Engineer: The target is a protein annotated as Pathogenicity locus, and the binder is a nanobody.

Target sequence: MNSEKEILKSLQVIPGIGKSIAGDLYFLGIRSVSDLKNKNPQLLYDKMTHLTGVQHDRCLLYVFRCAVYFASTIKHEKKKLDWWYWKD

Starting nanobody: QLQLVESGGGLVQPGGSLRLSCEASGFSLSLSYSYWYRQAPGKQRELVAFILYFGRTKYADSVKGRFTISRDNAKNTVYLQMNSLRPEDTAIYYCVTTRYGGGRYSKYWGKGTPVTVSS

Modelled complex:
């Protein structure tokens, strides 16, 4: 069984995900990169607002889009690993 | 068994400072989301500040630059440093924590600590 520290470290392999956002994913119930496979980034973002009662920076949504792409795709396009690629 | 206990409230003159403490027992504040809310008589409860994992914070506009939320994981305590206090800061201040464990979310509210800012 992986410790909290090990889980948080494993999530930080995702482009654009440092300690803070890895903590957000952990709070959302995500325990591995594979847990993000085929998740809906908008629903993850909206769940943050529901659970915290505060509106989060929209860049968090862009990071979530990038993270789901990373977890859901075997071969990655380099430019799609930049979270700002996923801006509206 | 699981509880949040606020302390540090009281009477203070305008321009003064107070430090509120919120100690958790029965669970760890690390990897939890913690908040300070306040409610003045006859008003709606409002968010004052919150702190996420690893110290990312957000503040209500009315307190930005005057209040600072922080957390001491070793003492299992969240703080609200309140500087340059104004009469409109008078309220009961509540510590709130949301945590995820065992596949579910739990929200805990303290009983509140009163703060009065008066000439």
């Amino acid at each position: 069984m992986n410790s909290e520290k090990e889980i948080l470290k494993s999530l930080q392999v995702i482009p654009g995900i440092g300690k803070s956002i890895a903590g957000d994913l952990y709070f959302l119930g995500i325990r591995s990169v594979s847990d993000l496979k085929n998740k809906n980034p908008q629903l993850l973002y909206d769940k943050m607002t529901h659970l915290t009662g505060v509106q989060h920076d929209r860049c968090l949504l862009y990071v979530f889009r990038c993270a789901v792409y990373f977890a859901s795709t075997i071969k990655h396009e380099k430019k799609k690993l930049d979270w700002w690629y996923w801006k509206d | 068994q699981l509880q949040l206990v606020e302390s540090g409230g009281g009477l203070v003159q305008p321009g003064g400072s107070l430090r509120l403490s919120c100690e958790a027992s029965g669970f760890s504040l690390s990897l939890s989301y913690s908040y300070w809310y306040r409610q003045a008589p006859g008003k709606q409860r409002e968010l004052v500040a919150f702190i996420l994992y690893f110290g990312r914070t957000k503040y209500a506009d009315s307190v930005k630059g005057r209040f600072t939320i922080s957390r001491d994981n070793a003492k299992n305590t969240v703080y609200l440093q309140m500087n340059s206090l104004r009469p409109e800061d008078t309220a009961i201040y509540y510590c709130v924590t949301t945590r995820y464990g065992g596949g579910r979310y739990s929200k805990y509210w303290g009983k509140g600590t009163p703060v009065t800012v008066s000439s």

Where does the nanobody sit?

Analyst: On a mostly helical surface that includes target Ser20, Asp24, Phe27, Met48, Leu51 and Thr52, along with a loop carrying Val54 and His56. Numbering is sequential along each chain and follows no antibody scheme. All structures and outcomes here are computed predictions, untested by experiment.

Engineer: Each trial mutates the parent, meaning the best nanobody so far. What does tyrosine 53 to serine, in CDR2, do?

Analyst: Predicted binding is about the same. The tyrosine rests against target Gly23, Tyr26 and Phe27, whereas serine only grazes the surface, and binder Phe54 picks up target Gly23. The ring's contacts seem dispensable.

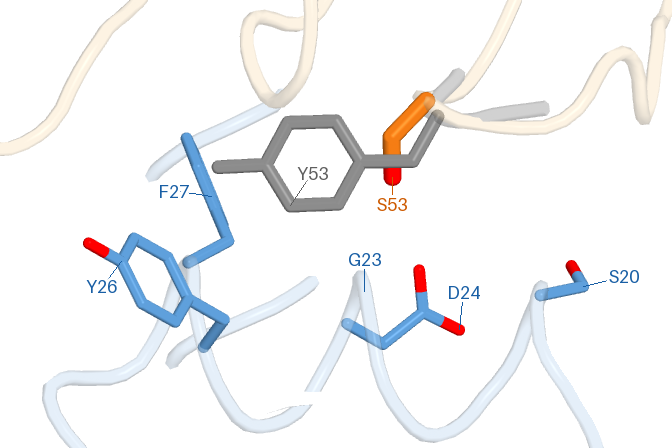
Tyrosine 53 to serine, with the old side chain gray, the new one orange, and target residues including Gly23, Tyr26 and Phe27 blue. These views use one predicted model apiece and draw its polar contacts as dashes; only those that persist from model to model count as bonds in the text.

Engineer: And tyrosine 105 to aspartate, in CDR3?

Analyst: That is predicted to bind more weakly. The tyrosine hydrogen bonds to the backbone of target Phe27 and lies against Phe27, Lys47 and Leu51. Aspartate cannot be placed reliably, and a short, charged group probably suits this greasy patch poorly.

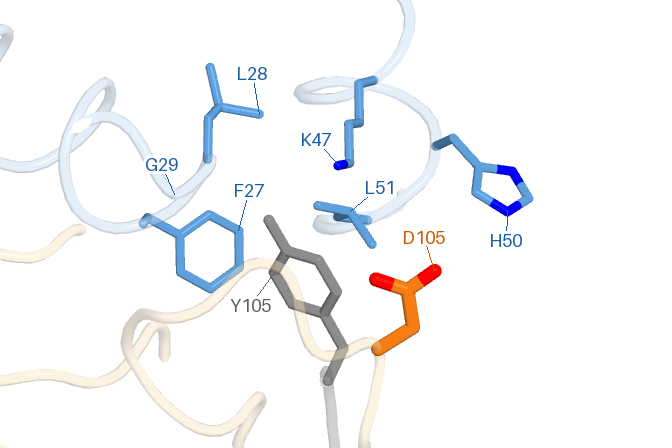
Tyrosine 105 to aspartate, near target Phe27, Lys47 and Leu51.

Engineer: What about tyrosine 53 to histidine?

Analyst: The predicted effect is neutral. Histidine hydrogen bonds to the backbone of target Gly23 but gives up Tyr26 and Phe27. Elsewhere, binder Tyr35 gains a hydrogen bond to the backbone of target Thr52, and binder Leu47 leaves target Val54.

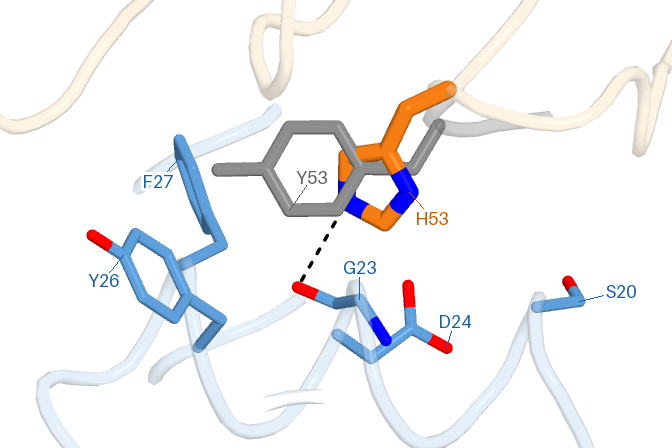
Tyrosine 53 to histidine, near target Gly23, Tyr26 and Phe27.

Engineer: Tyrosine 53 to phenylalanine?

Analyst: It is expected to bind much like the parent. Without its hydroxyl, the ring keeps only target Gly23, while binder Tyr35 and Phe50 add contacts with target Thr52.

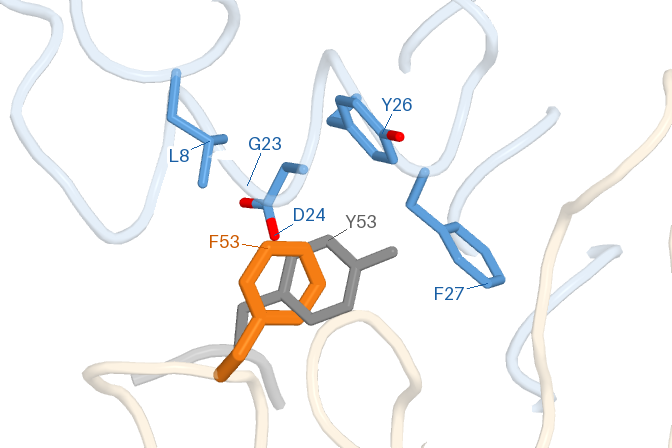
Tyrosine 53 to phenylalanine, with target Gly23, Tyr26 and Phe27.

Engineer: Tyrosine 53 to leucine?

Analyst: Predicted binding holds steady, so the starting design remains the parent. Leucine retains just target Gly23, which binder Phe54 now also reaches. In this setting, position 53 seems indifferent to size and aromaticity.

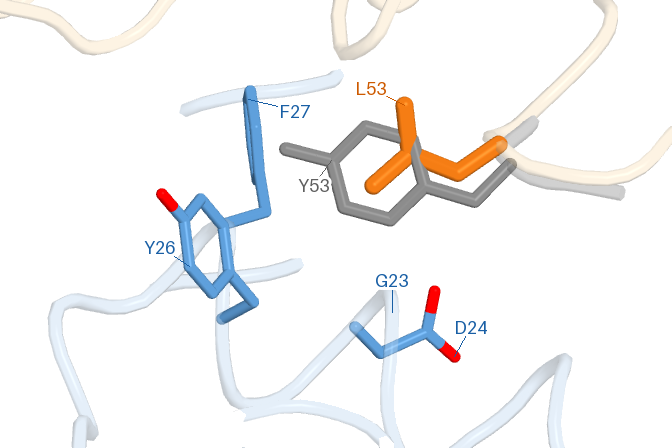
Tyrosine 53 to leucine, beside target Gly23, Tyr26 and Phe27.

Engineer: How does leucine 52 to asparagine, next door in CDR2, fare?

Analyst: It is predicted to bind more tightly and becomes the parent. Leucine only brushes target Asp24, while asparagine hydrogen bonds to target Ser20. Binder Phe50 gains target Thr52 and binder Phe54 gains target Ser20, as binder Tyr53 leaves target Gly23 and Tyr26. The benefit could come from the new bond or from removing a bulky hydrophobic group beside polar residues.

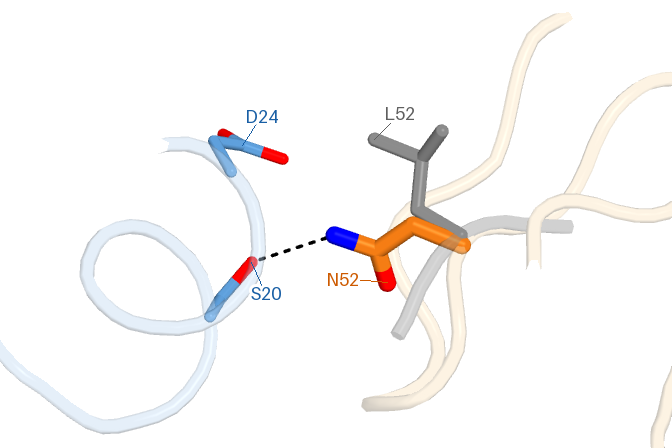
Leucine 52 to asparagine, near target Ser20 and Asp24.

Engineer: What happens with tyrosine 33 to phenylalanine, in CDR1?

Analyst: Little change is predicted, and the tyrosine stays. The hydrogen bond to target Asp24 disappears, but the ring still nestles against target Phe27, Met48 and Thr52. That suggests the ring matters more than the hydroxyl.

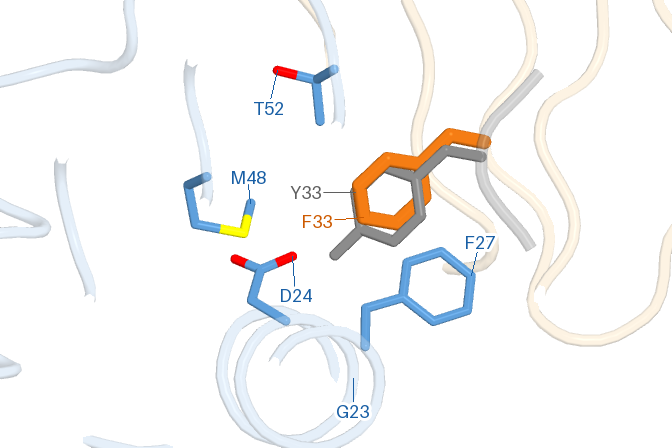
Tyrosine 33 to phenylalanine, among target Asp24, Phe27, Met48 and Thr52.

Engineer: And tyrosine 53 to serine on this parent?

Analyst: Here it is predicted to boost binding, and it is kept. With binder Asn52 present, the tyrosine has no lasting hold on the target, and serine merely skims target Gly23, so contacts do not explain the gain. The same mutation is neutral beside Leu52, so its effect appears to depend on its neighbour.

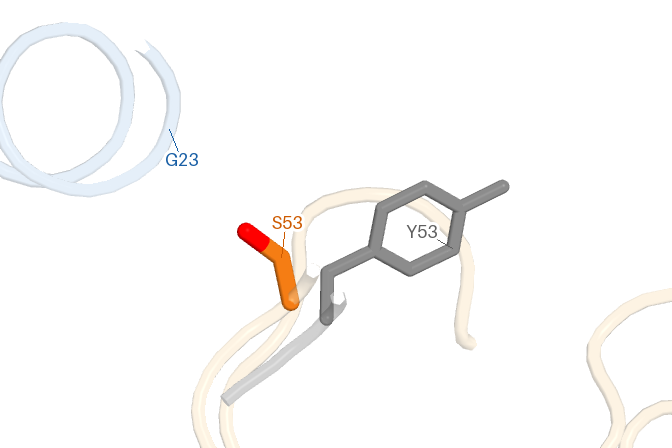
Tyrosine 53 to serine, beside target Gly23.

Engineer: What about phenylalanine 54 to glutamine in CDR2, together with tyrosine 100 to valine in CDR3?

Analyst: That is expected to be a far weaker binder. The phenylalanine covers target Leu8, Lys19, Ser20 and Gly23, and glutamine keeps only Lys19 and Ser20. Valine trades the tyrosine's contacts with target Gly29 and Arg31 for Phe27. Lost hydrophobic packing at position 54 is a plausible cause, but neither mutation is tested alone.

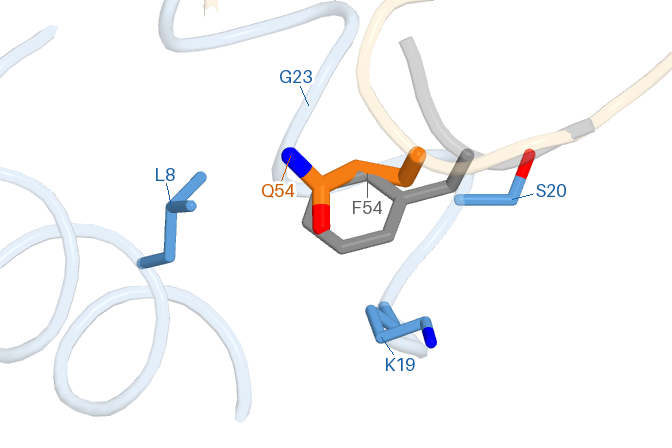
Phenylalanine 54 to glutamine, near target Leu8, Lys19, Ser20 and Gly23.

Engineer: Threonine 98 to leucine, in CDR3?

Analyst: The predicted effect is positive, and the mutation carries forward. Threonine meets only target Phe27, while leucine also reaches target Thr52. Binder Tyr100 gains target Phe27 and loses Gly29. A longer, nonpolar side chain probably fills this hydrophobic space better.

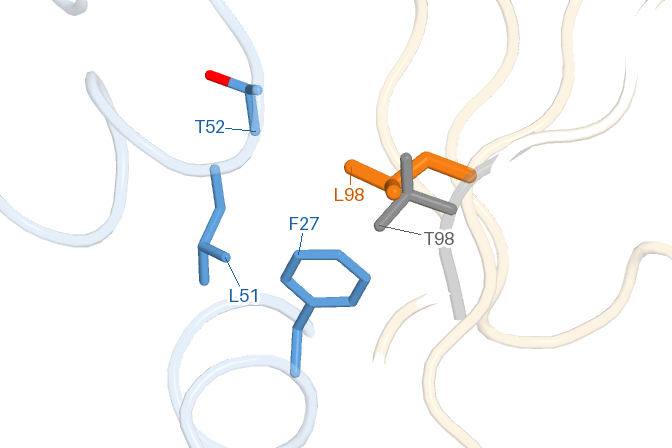
Threonine 98 to leucine, with target Phe27, Leu51 and Thr52.

Engineer: How about tyrosine 33 to leucine, paired with phenylalanine 50 to serine in CDR2?

Analyst: The pair is predicted to diminish binding greatly. In the parent, Tyr33 engages target Asp24, Phe27, Met48 and Thr52, and Phe50 leans on target Thr52, Val54 and His56. Neither replacement has a well-defined position. Losing both rings likely strips away central packing, though their separate shares are unknown.

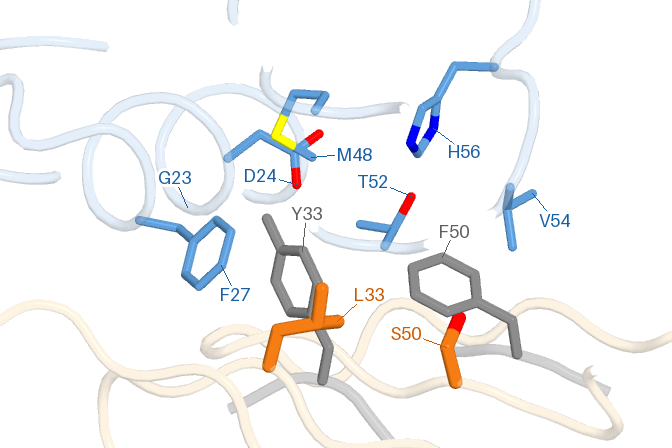
Tyrosine 33 to leucine and phenylalanine 50 to serine, near target Phe27, Met48, Thr52, Val54 and His56.

Engineer: Arginine 56 to tyrosine, in CDR2?

Analyst: It is predicted to bind more weakly. Arginine forms a salt bridge with target Asp24 and a hydrogen bond with target Ser20. Tyrosine makes only glancing contacts and has no positive charge to pair with the aspartate, which probably explains the drop.

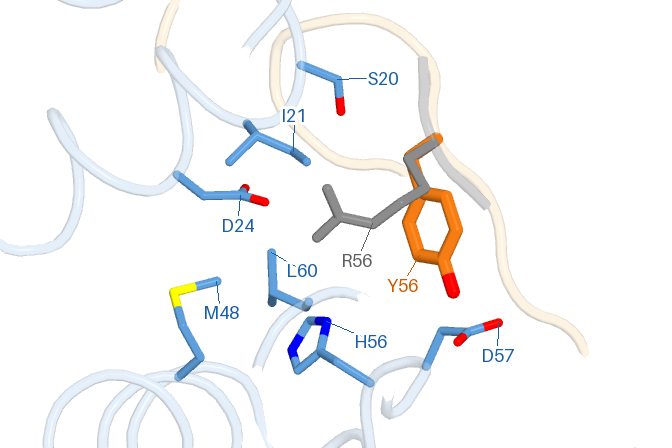
Arginine 56 to tyrosine, near target Ser20, Asp24, His56 and Asp57.

Engineer: What does tyrosine 105 to histidine do?

Analyst: Its predicted effect is negative. Histidine keeps the hydrogen bond to the backbone of target Phe27 and still sits against Phe27 and Leu51, so the contacts leave this unexplained. A smaller, more polar ring may cover the patch less well.

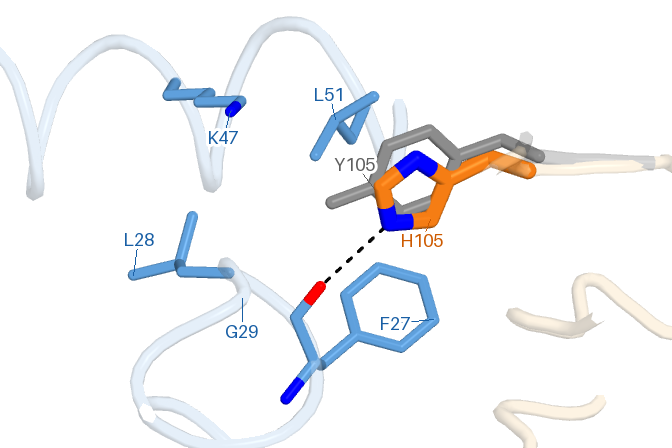
Tyrosine 105 to histidine, beside target Phe27 and Leu51.

Engineer: And asparagine 52 to alanine with tyrosine 100 to leucine?

Analyst: This is expected to be a stronger binder, and it becomes the parent. Alanine gives up the asparagine's hydrogen bonds to target Ser20 and Asp24, while leucine touches target Phe27 as the tyrosine does. The contacts show no clear source for the gain, and neither mutation can take the credit alone. Hydrogen bonds from position 52 do appear optional.

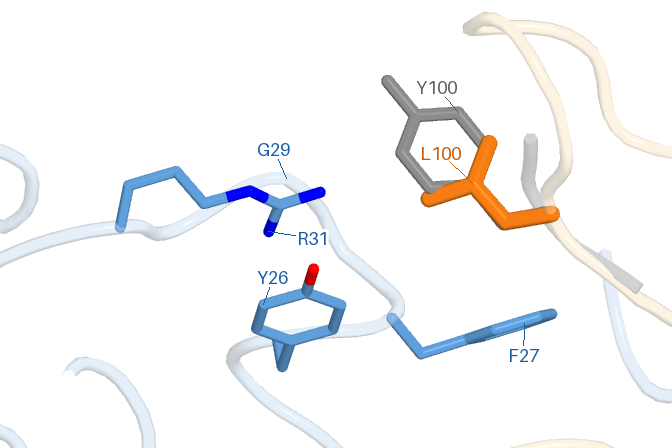
Tyrosine 100 to leucine, near target Tyr26, Phe27, Gly29 and Arg31.

Engineer: Arginine 56 to histidine?

Analyst: That is predicted to diminish binding. The salt bridge to target Asp24 and the hydrogen bond to target Ser20 give way to faint contact. Histidine is shorter and mostly uncharged, so, like tyrosine, it seems unable to stand in for arginine.

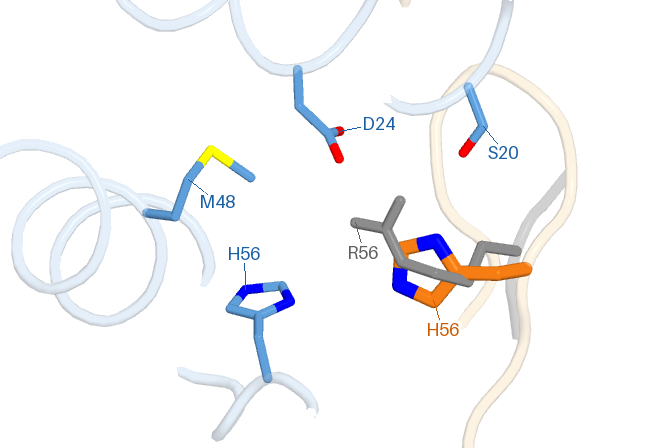
Arginine 56 to histidine, with target Ser20, Asp24 and His56.

Engineer: Tyrosine 105 to methionine?

Analyst: The variant is predicted to bind far more weakly. Methionine still touches target Phe27 but loses the backbone hydrogen bond and the contacts with target Lys47 and Leu51. Hydrophobicity alone is apparently not enough here.

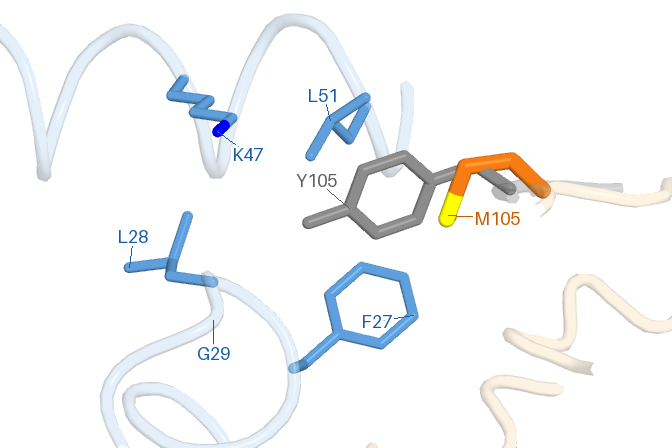
Tyrosine 105 to methionine, near target Phe27, Lys47 and Leu51.

Engineer: Which design ranks highest overall?

Analyst: The one carrying Ala52, Ser53, Leu98 and Leu100. It is predicted to bind far more tightly than the start, and its interface is modelled with confidence.

Its sequence is: QLQLVESGGGLVQPGGSLRLSCEASGFSLSLSYSYWYRQAPGKQRELVAFIASFGRTKYADSVKGRFTISRDNAKNTVYLQMNSLRPEDTAIYYCVTLRLGGGRYSKYWGKGTPVTVSS

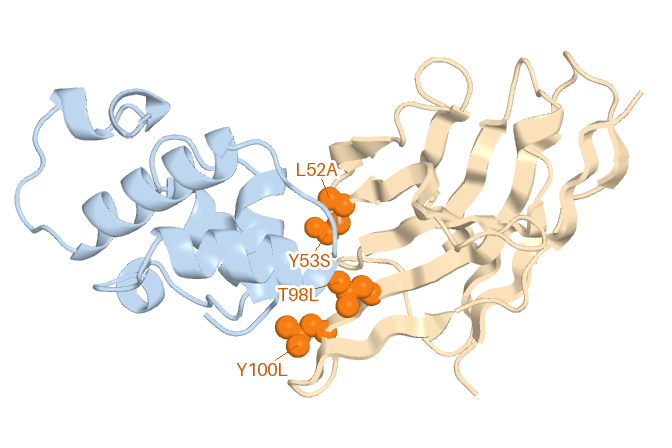
The whole final complex, with the target pale blue, the binder pale orange and the side chains that differ from the start as orange spheres.

Engineer: So what does this target want from a binder?

Analyst: The predictions favor hydrophobic cover around target Phe27, supplied by binder Tyr33, Leu98, Leu100 and Tyr105. Position 33 accepts tyrosine or phenylalanine, and 98 prefers leucine to threonine. At 105, tyrosine's broad ring and hydrogen bond outrank aspartate, histidine and methionine. Opposite target Asp24 and Ser20, the predictions favor the long, positive binder Arg56 over tyrosine or histidine.

Binder Phe50 and Phe54 add aromatic packing and are best kept, though the evidence comes only from paired mutations. Positions 52 and 53 can stay small and need little target contact. The changes to avoid are removing the charge at 56, replacing Tyr105, and stripping away the rings at 33, 50 and 54.